The target was a carboxymuconolactone decarboxylase-like domain-containing protein from Alphaproteobacteria.

Target sequence: MIRKFLRSKARKMGQHYNYDVSYMHGLIDISPAAAIGLGRLPQFYKYRGPAAGQAAWTGALLASTLEGDCGPCAQLVVDMALEGGADPASLQACAEGRPQEAGVTGLGFRFAMMAITGDPRADDLRREIESAFGKKAAVSCAFAAASGRIYPVLKRGLGHGQACQRLDFGGKVVKLAA

Starting antibody Fv: VH: QVQLQESGAEVMKPGASVKISCKATGYTFTGYFIEWMKQRPGGGLEYIGEIDPGEGITYYNEKFKGKATFTADTSSNTAYMQLSSLTSEDSAVYYCARLSNKEGYWGQGTTLTVSS VL: DIELTQSPATLSVTPGDSVSLSCRASQSISAKLHWYQQKSHEPPRLLIKYASILQSGIPSRFSGSGSGTDFTLSINSVETEDFGMYFCGQESIGTITFGGGTKLEIK

Predicted starting complex, target first:
Amino acid sequence: MIRKFLRSKARKMGQHYNYDVSYMHGLIDISPAAAIGLGRLPQFYKYRGPAAGQAAWTGALLASTLEGDCGPCAQLVVDMALEGGADPASLQACAEGRPQEAGVTGLGFRFAMMAITGDPRADDLRREIESAFGKKAAVSCAFAAASGRIYPVLKRGLGHGQACQRLDFGGKVVKLAA
Amino acid sequence: QVQLQESGAEVMKPGASVKISCKATGYTFTGYFIEWMKQRPGGGLEYIGEIDPGEGITYYNEKFKGKATFTADTSSNTAYMQLSSLTSEDSAVYYCARLSNKEGYWGQGTTLTVSS
Amino acid sequence: DIELTQSPATLSVTPGDSVSLSCRASQSISAKLHWYQQKSHEPPRLLIKYASILQSGIPSRFSGSGSGTDFTLSINSVETEDFGMYFCGQESIGTITFGGGTKLEIK
């Protein structure tokens, strides 16, 4: 009963985003409790700031997900961002290593890169996000930076890893260096 | 190569029931929801509901509860919609579809005419 | 439940005219709005997703704009092949909502 519901929800999400959810079905078989926990993870890292700052959160989540090197994971982040109104060109610039050209999205992307690597310059970028969009936006970006990489790591740990070689930004396909 | 093929046009009397089929080919049937739509002449599309053929779970638009019933036969890769207690308001073209944030796949439509 | 209201119901134009079709959502849906074209006796065809992203193979004379509650499909220099029905649709995980449609017809 609970497993049927969880599989149906995974299937609906996978259908909507053309995303392979086979690792979720495997997890549901092994531990419905773990699958429920995974399904709640978006509530942990969701954006909590004003609308103007959401692009920074998106950039942070994308940076963290790309750090994990999972093509399908990164593509899911891009597709969800586009669904939320994100600028395809800003996402593309970030993924191609030009976050400086990506405005607010690039600010969040650069912040997350520095937070992930332990670079103390993250403090300057956090303060910039706080100044422009408030503390809730900055906190949200930190949660995104911590969380995007969870999916790639989890999938590799479960034997479902797949490197990121290509991303599609609303019809513009970009090949990424390994 | 994804294709959804619906059953042929139906002419029915008020009070009857009809069952429209949607045969899926070119993909794993149990991996995707099938959505059902109604379109009256000159009118817009109405979402009737959907079925997950893999789990047999259904969702109905409140307007169509008690009117429409979805089933699926995984051995024949065919989804079905039954419409009961037909009235002239049920005269429409009915579509099955497999939709996503990419290009959707639609059946060719089944025309239902309810007349006395 | 989200309602999508399209206007006008019918738009009569001459080939070469530029037109705008409106879709209004009953509450904010961000950019989660798609535009479809439907020719007679055919199922709908996706033109634009997420308000403004033109789909592959769709002519560049089509464009979309808007966010929140107000969305516009624009056709620059209508061609004879463009006549037909146009629907806006909103997708979210678990539900799909369509507008009532705008008929684009020759004057």
């Amino acid at each position: 009963m609970i497993r049927k519901f969880l599989r149906s929800k995974a299937r609906k999400m996978g259908q909507h985003y053309n995303y392979d959810v086979s690792y979720m079905h495997g997890l549901i078989d092994i531990s419905p409790a773990a699958a429920i926990g995974l399904g709640r993870l978006p509530q942990f890292y969701k954006y909590r700031g004003p609308a103007a700052g959401q692009a920074a959160w998106t950039g942070a989540l994308l940076a963290s997900t790309l750090e994990g090197d999972c093509g399908p994971c990164a593509q899911l982040v891009v597709d969800m961002a586009l669904e939320g109104g994100a600028d395809p060109a800003s996402l593309q610039a970030c993924a191609e290593g030009r976050p400086q050209e990506a405005g607010v999205t690039g600010l969040g992307f650069r912040f997350a890169m520095m937070a992930i690597t332990g670079d103390p310059r993250a403090d300057d970028l956090r303060r910039e996000i706080e100044s422009a969009f408030g503390k809730k936006a900055a906190v949200s970006c930190a949660f995104a930076a911590a969380s995007g990489r969870i999916y790639p790591v989890l999938k590799r740990g479960l034997g479902h890893g797949q490197a990121c070689q290509r991303l599609d930004f609303g019809g513009k396909v970009v090949k990424l260096a390994a | 190569q994804v294709q959804l093929q619906e059953s042929g046009a139906e002419v029915m009397k008020p009070g009857a029931s009809v069952k429209i089929s949607c045969k899926a080919t070119g993909y794993t049937f149990t991996g995707y929801f099938i959505e059902w739509m109604k379109q009256r002449p000159g009118g817009g599309l109405e979402y009737i509901g959907e079925i997950d053929p893999g789990e047999g779970i259904t969702y109905y638009n409140e307007k169509f509860k008690g009117k429409a019933t979805f089933t699926a036969d995984t051995s024949s890769n065919t989804a079905y919609m039954q419409l009961s207690s037909l009235t002239s308001e049920d005269s429409a073209v009915y579509y099955c579809a497999r939709l996503s944030n990419k290009e959707g796949y639609w059946g060719q439509g089944t025309t239902l005419t309810v007349s006395s | 439940d989200i309602e999508l209201t399209q206007s006008p119901a019918t738009l009569s134009v001459t080939p070469g005219d530029s037109v705008s079709l409106s879709c209004r959502a009953s509450q904010s849906i961000s950019a989660k709005l798609h535009w479809y074209q439907q020719k007679s006796h055919e199922p709908p065809r996706l033109l634009i997703k997420y308000a403004s992203i033109l789909q592959s193979g769709i002519p560049s004379r089509f464009s979309g704009s808007g966010s929140g509650t107000d969305f516009t499909l624009s056709i620059n220099s209508v061609e004879t092949e463009d006549f037909g029905m146009y629907f806006c649709g909103q997708e979210s995980i678990g539900t799909i909502t369509f507008g009532g449609g705008t008929k684009l017809e020759i004057k």

Every structure and binding outcome here was predicted by computation, not measured.

Relative to the starting design, glutamine in place of L:Tyr50 was predicted to favor complex formation. (H: and L: mark the antibody's heavy and light chains, each numbered sequentially; target residues have no prefix.) The CDR-L2 tyrosine had rested against Leu82 and Glu83, whereas glutamine met only Glu83, so the contacts did not explain the gain. This candidate became the incumbent.

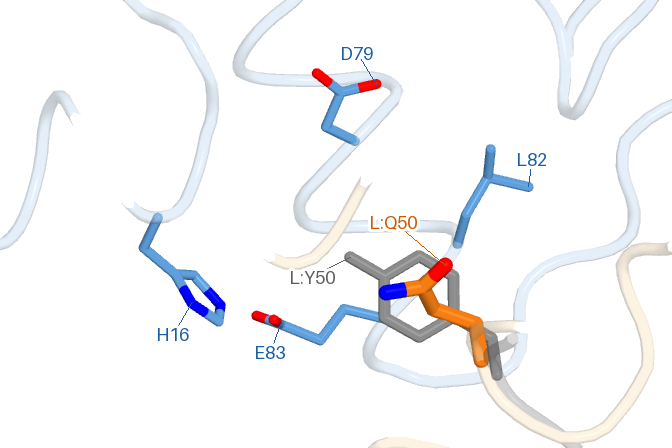
Glutamine in place of L:Tyr50 near Leu82 and Glu83, with the old side chain gray, the new one orange and target residues blue. Throughout, dashed lines are the polar contacts of just the one model drawn; some don't hold up in repeat predictions, and the text doesn't count them.

Serines in place of H:Glu55 and H:Arg98 were evaluated together, and the modelled binder was far looser than the incumbent. No reliable pose emerged. The CDR-H2 glutamate had formed salt bridges with Arg7 and Arg11, while the arginine only grazed Gln15. Losing the bridges was the likelier cause, though neither substitution was isolated.

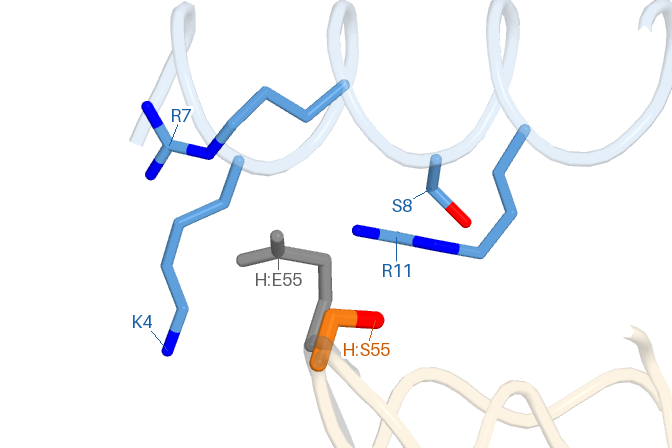
Serine in place of H:Glu55, laid onto the earlier pose beside Arg7 and Arg11.

Swapping in histidine in place of H:Tyr32, leucine in place of H:Phe33, arginine in place of L:Ala31 and valine in place of L:Ile53 left a much weaker predicted binder, its placement uncertain. The CDR-H1 aromatics had covered Arg11, Lys12 and Gln15, the alanine had shared a backbone hydrogen bond with Glu83, and the isoleucine had touched Leu82 and Gly170. No single substitution could be blamed.

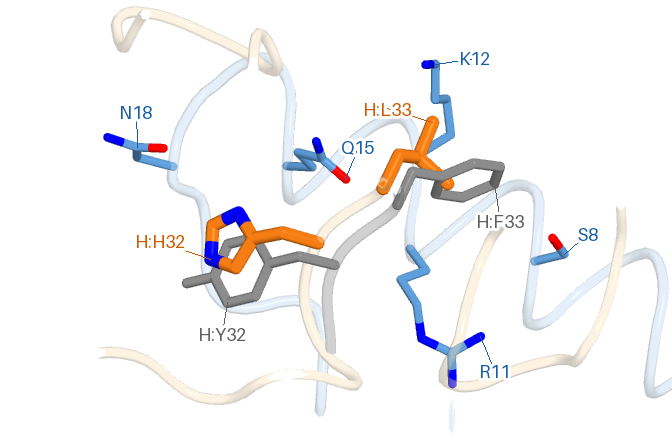
Histidine in place of H:Tyr32 and leucine in place of H:Phe33, laid onto the earlier pose near Arg11, Lys12 and Gln15.

All told, the candidate with glutamine in place of H:Ser100 was expected to bind far more weakly. The small CDR-H3 serine had nestled against His16. Glutamine may have been too long for that space, although no dependable structure was available to show it.

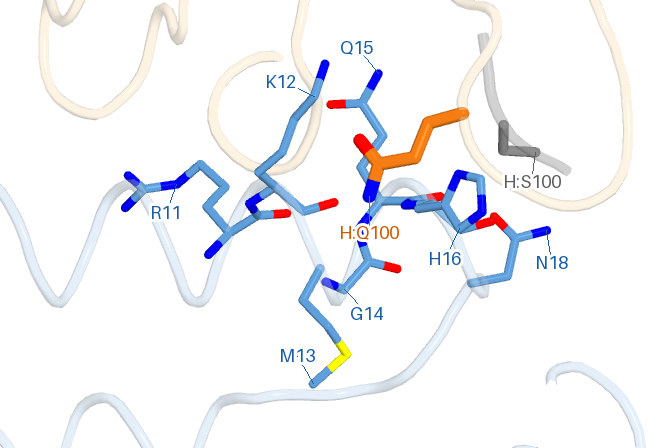
Glutamine in place of H:Ser100, laid onto the earlier pose near Gln15 and His16.

With leucine in place of H:Gly31, predicted binding held roughly steady. Both residues only brushed Arg11 from CDR-H1, suggesting room for a side chain but little for it to grip. Nearby contacts shifted and H:Asn101 gained a hydrogen bond to Glu83, but the incumbent stayed.

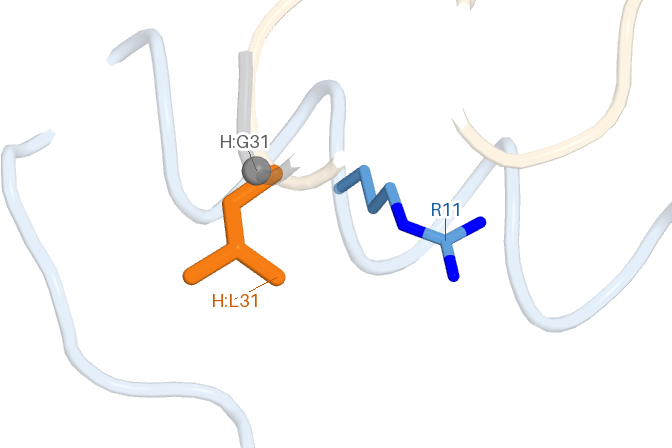
Leucine in place of H:Gly31, beside Arg11.

For computed binding, valine in place of H:Glu55 was very harmful, leaving no trustworthy pose. A short hydrophobic side chain could not replace the carboxylate that had paired with Arg7 and Arg11. Tested alone, this substitution supported the inference that those salt bridges anchored CDR-H2.

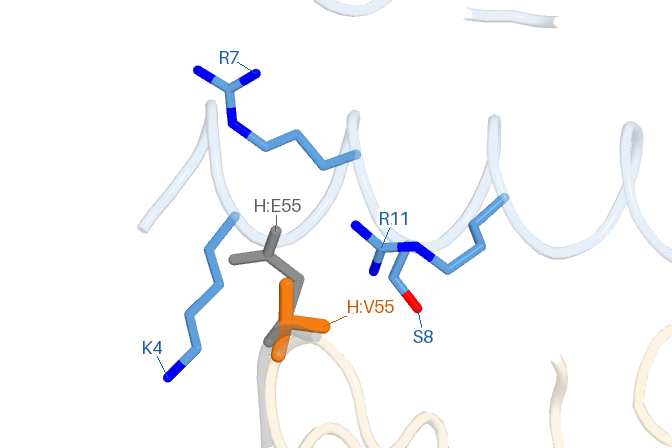
Valine in place of H:Glu55, among Lys4, Arg7, Ser8 and Arg11.

Relative to the incumbent, lysine in place of H:Gly31 with aspartate in place of L:Ser92 seemed, in the model, to favor complex formation. The lysine merely skimmed Arg11, and the CDR-L3 aspartate sat near the like-charged Glu83, where serine had made no consistent contact. Neither offered an obvious benefit. Elsewhere, H:Asn101 gained a hydrogen bond to Glu83 and L:Ile93 met Met13 and His16, while H:Lys102 left Asn18. Both substitutions were carried forward.

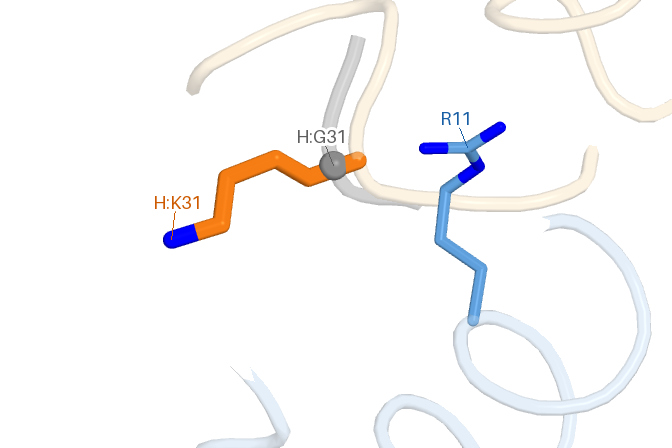
Lysine in place of H:Gly31, beside Arg11.

Serine in place of H:Asn101 was evaluated, and the resulting binder was predicted to be looser than the incumbent. Serine kept the backbone hydrogen bond and packing with His16, and added a bond to that residue's backbone. It lost Tyr17 and the hydrogen bond to Glu83, probably because it lacked asparagine's reach.

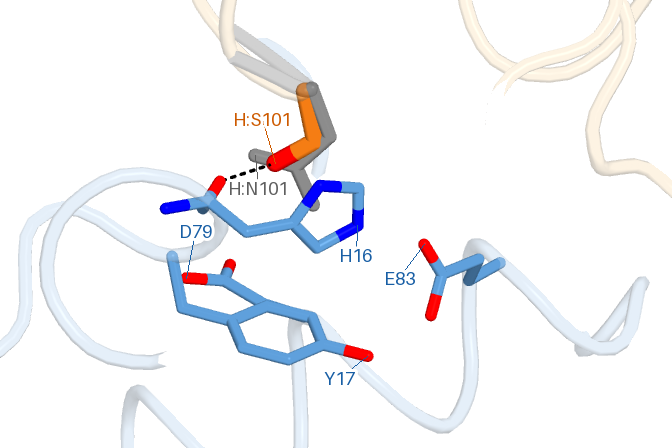
Serine in place of H:Asn101, near His16, Tyr17 and Glu83.

Swapping in lysine in place of L:Ser30, serine in place of L:Ala31, asparagine in place of L:Lys32 and tyrosine in place of L:Gln50 made the computed binder much weaker, with no convincing docked arrangement. L:Ser30 had touched Gly84, and the other three had engaged Glu83. Removing a positive charge beside that glutamate may have hurt, but the effects were inseparable.

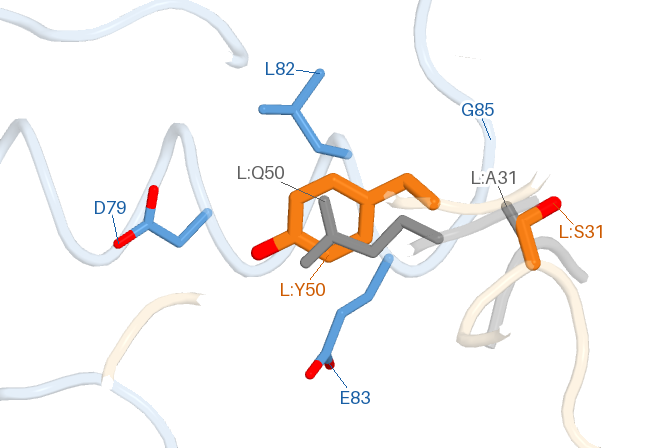
Serine in place of L:Ala31 and tyrosine in place of L:Gln50, near Leu82, Glu83 and Gly85.

All told, the candidate with glycine in place of L:Ala31 bound more weakly in the prediction. Its backbone hydrogen bond with Glu83 survived and L:Glu91 settled against His16, but H:Asn101 lost its bond to Glu83. A more flexible CDR-L1 may have held that glutamate less steadily.

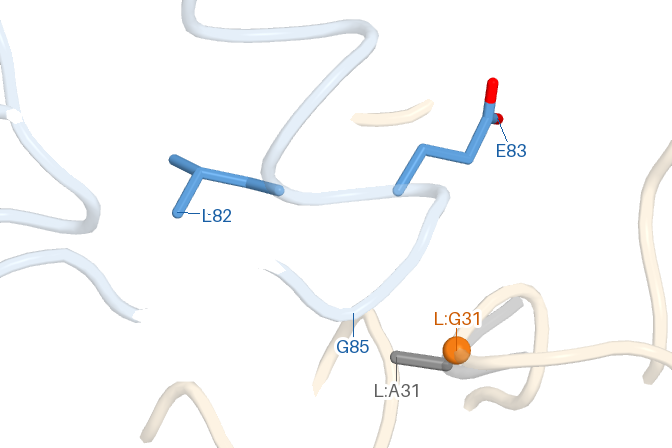
Glycine in place of L:Ala31, near Leu82, Glu83 and Gly85.

With glycine in place of H:Asn101, predicted binding weakened sharply and the pose became uncertain. Asparagine had linked His16, Tyr17 and Glu83. Glycine fared worse than serine, plausibly because it removed the remaining side-chain contacts and loosened the backbone that bonded to His16.

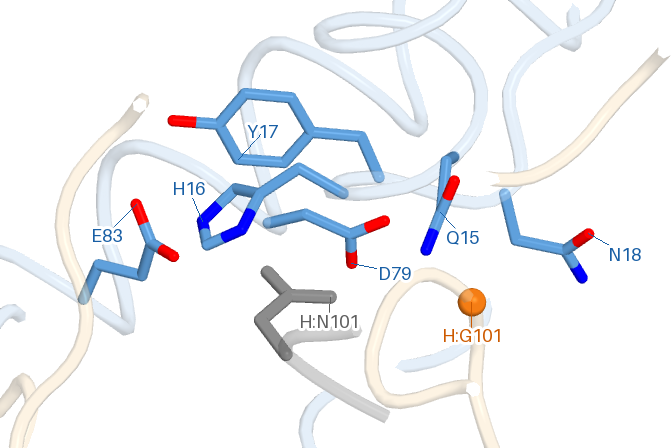
Glycine in place of H:Asn101, laid onto the earlier pose near His16, Tyr17 and Glu83.

For modelled binding, aspartates in place of H:Glu35, H:Glu55 and H:Asn101, with serine in place of H:Gly54, were severely harmful. No credible pose remained. The glycine had scarcely met Arg11, but shortening the glutamates could have pulled their charges away from Lys12, Arg7 and Arg11, and aspartate at H:101 could have repelled Glu83. These possibilities were not separated.

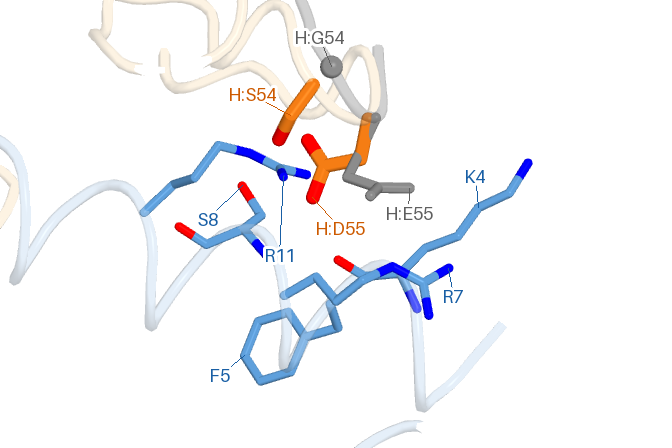
Aspartate in place of H:Glu55 and serine in place of H:Gly54, laid onto the earlier pose near Arg7 and Arg11.

Relative to the incumbent, tryptophan in place of H:Gly54 seemed to leave predicted complex formation about the same. The large ring lay against Arg11, which glycine had hardly reached, but H:Thr30 lost its backbone hydrogen bond to that arginine. The two effects may have cancelled, and the substitution was not kept.

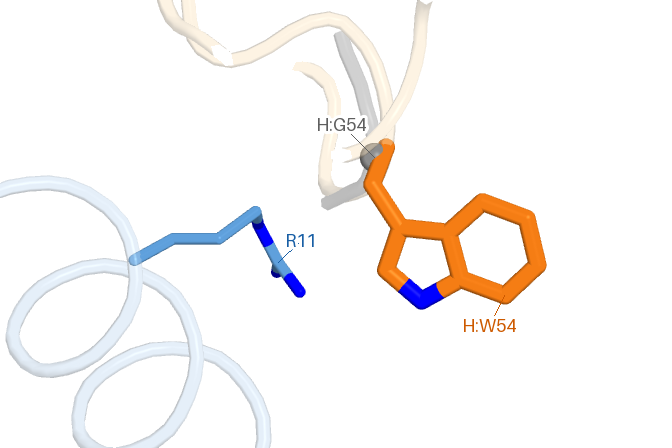
Tryptophan in place of H:Gly54, beside Arg11.

Alanine in place of H:Phe33 was evaluated, and the binder was expected to be far looser than the incumbent. Contact with Lys12 and the backbone hydrogen bond to Gln15 persisted, but packing against Arg11 disappeared. The ring's broad face against these long basic side chains apparently mattered greatly.

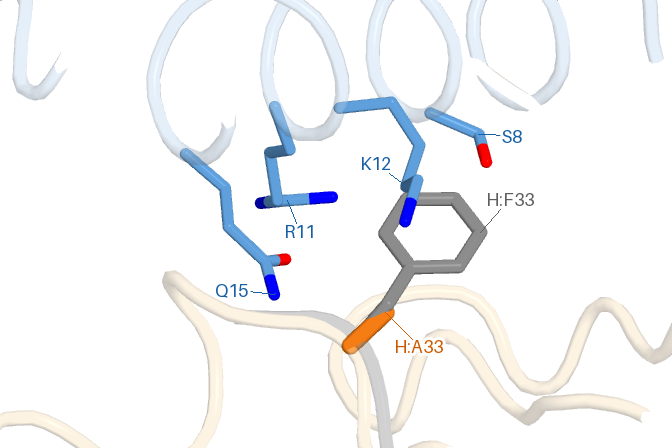
Alanine in place of H:Phe33, near Arg11, Lys12 and Gln15.

Swapping in asparagine in place of H:Lys31, tyrosines in place of L:Ser30 and L:Gln50, and isoleucine in place of L:Glu91 left a stronger predicted binder. L:Tyr50 regained Leu82 alongside Glu83, and L:Tyr30 lay against Gly84 as serine had. H:Asn31 and L:Ile91, like their predecessors, only grazed Arg11 and His16, respectively. No substitution could take sole credit, and all four were kept.

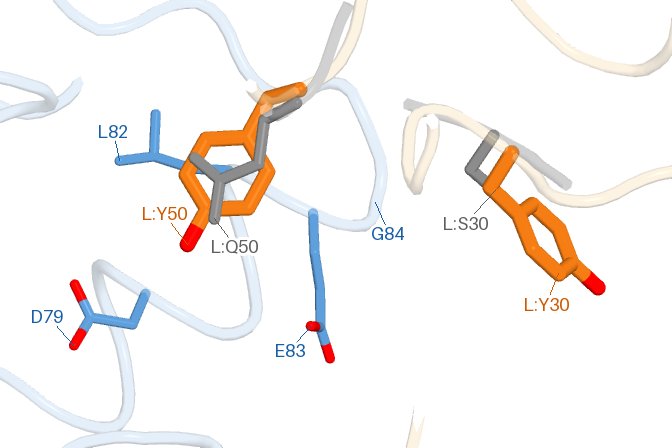
Tyrosines in place of L:Gln50 and L:Ser30, near Leu82, Glu83 and Gly84.

That candidate was the best overall, with a confidently modelled interface and far better predicted binding than the start. It differed from the start at H:Asn31, L:Tyr30, L:Ile91 and L:Asp92, with L:Tyr50 restored.

Final design: VH: QVQLQESGAEVMKPGASVKISCKATGYTFTNYFIEWMKQRPGGGLEYIGEIDPGEGITYYNEKFKGKATFTADTSSNTAYMQLSSLTSEDSAVYYCARLSNKEGYWGQGTTLTVSS VL: DIELTQSPATLSVTPGDSVSLSCRASQSIYAKLHWYQQKSHEPPRLLIKYASILQSGIPSRFSGSGSGTDFTLSINSVETEDFGMYFCGQIDIGTITFGGGTKLEIK

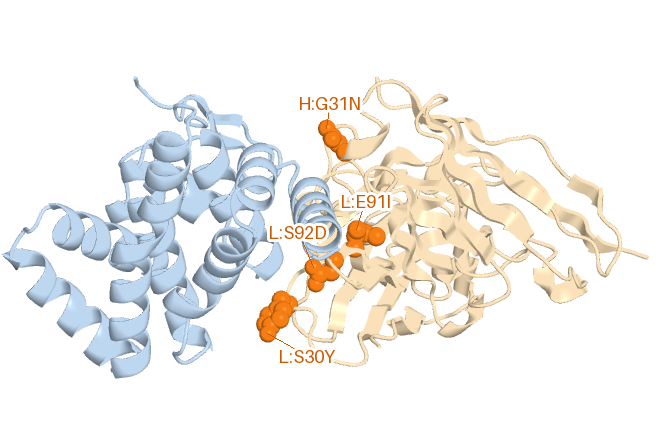
The final complex, with the target pale blue, the binder pale orange and side chains that differ from the start as orange spheres.

The predictions favored meeting the target's basic helix with acids and an aromatic ring: H:Glu55 against Arg7 and Arg11, and H:Phe33 across Arg11 and Lys12. H:Asp52 also paired with Arg11, and H:Glu35 and H:Glu50 with Lys12, though none was tested alone. Around His16 and Glu83, they favored a small serine at H:100, a hydrogen-bonding asparagine at H:101 and alanine over glycine at L:31. H:31 tolerated varied side chains, H:54 accepted bulk, and L:50 held glutamine or tyrosine in improved designs. The changes they disfavored were removing the charge at H:55, stripping the ring from H:33, enlarging H:100 and trimming H:101.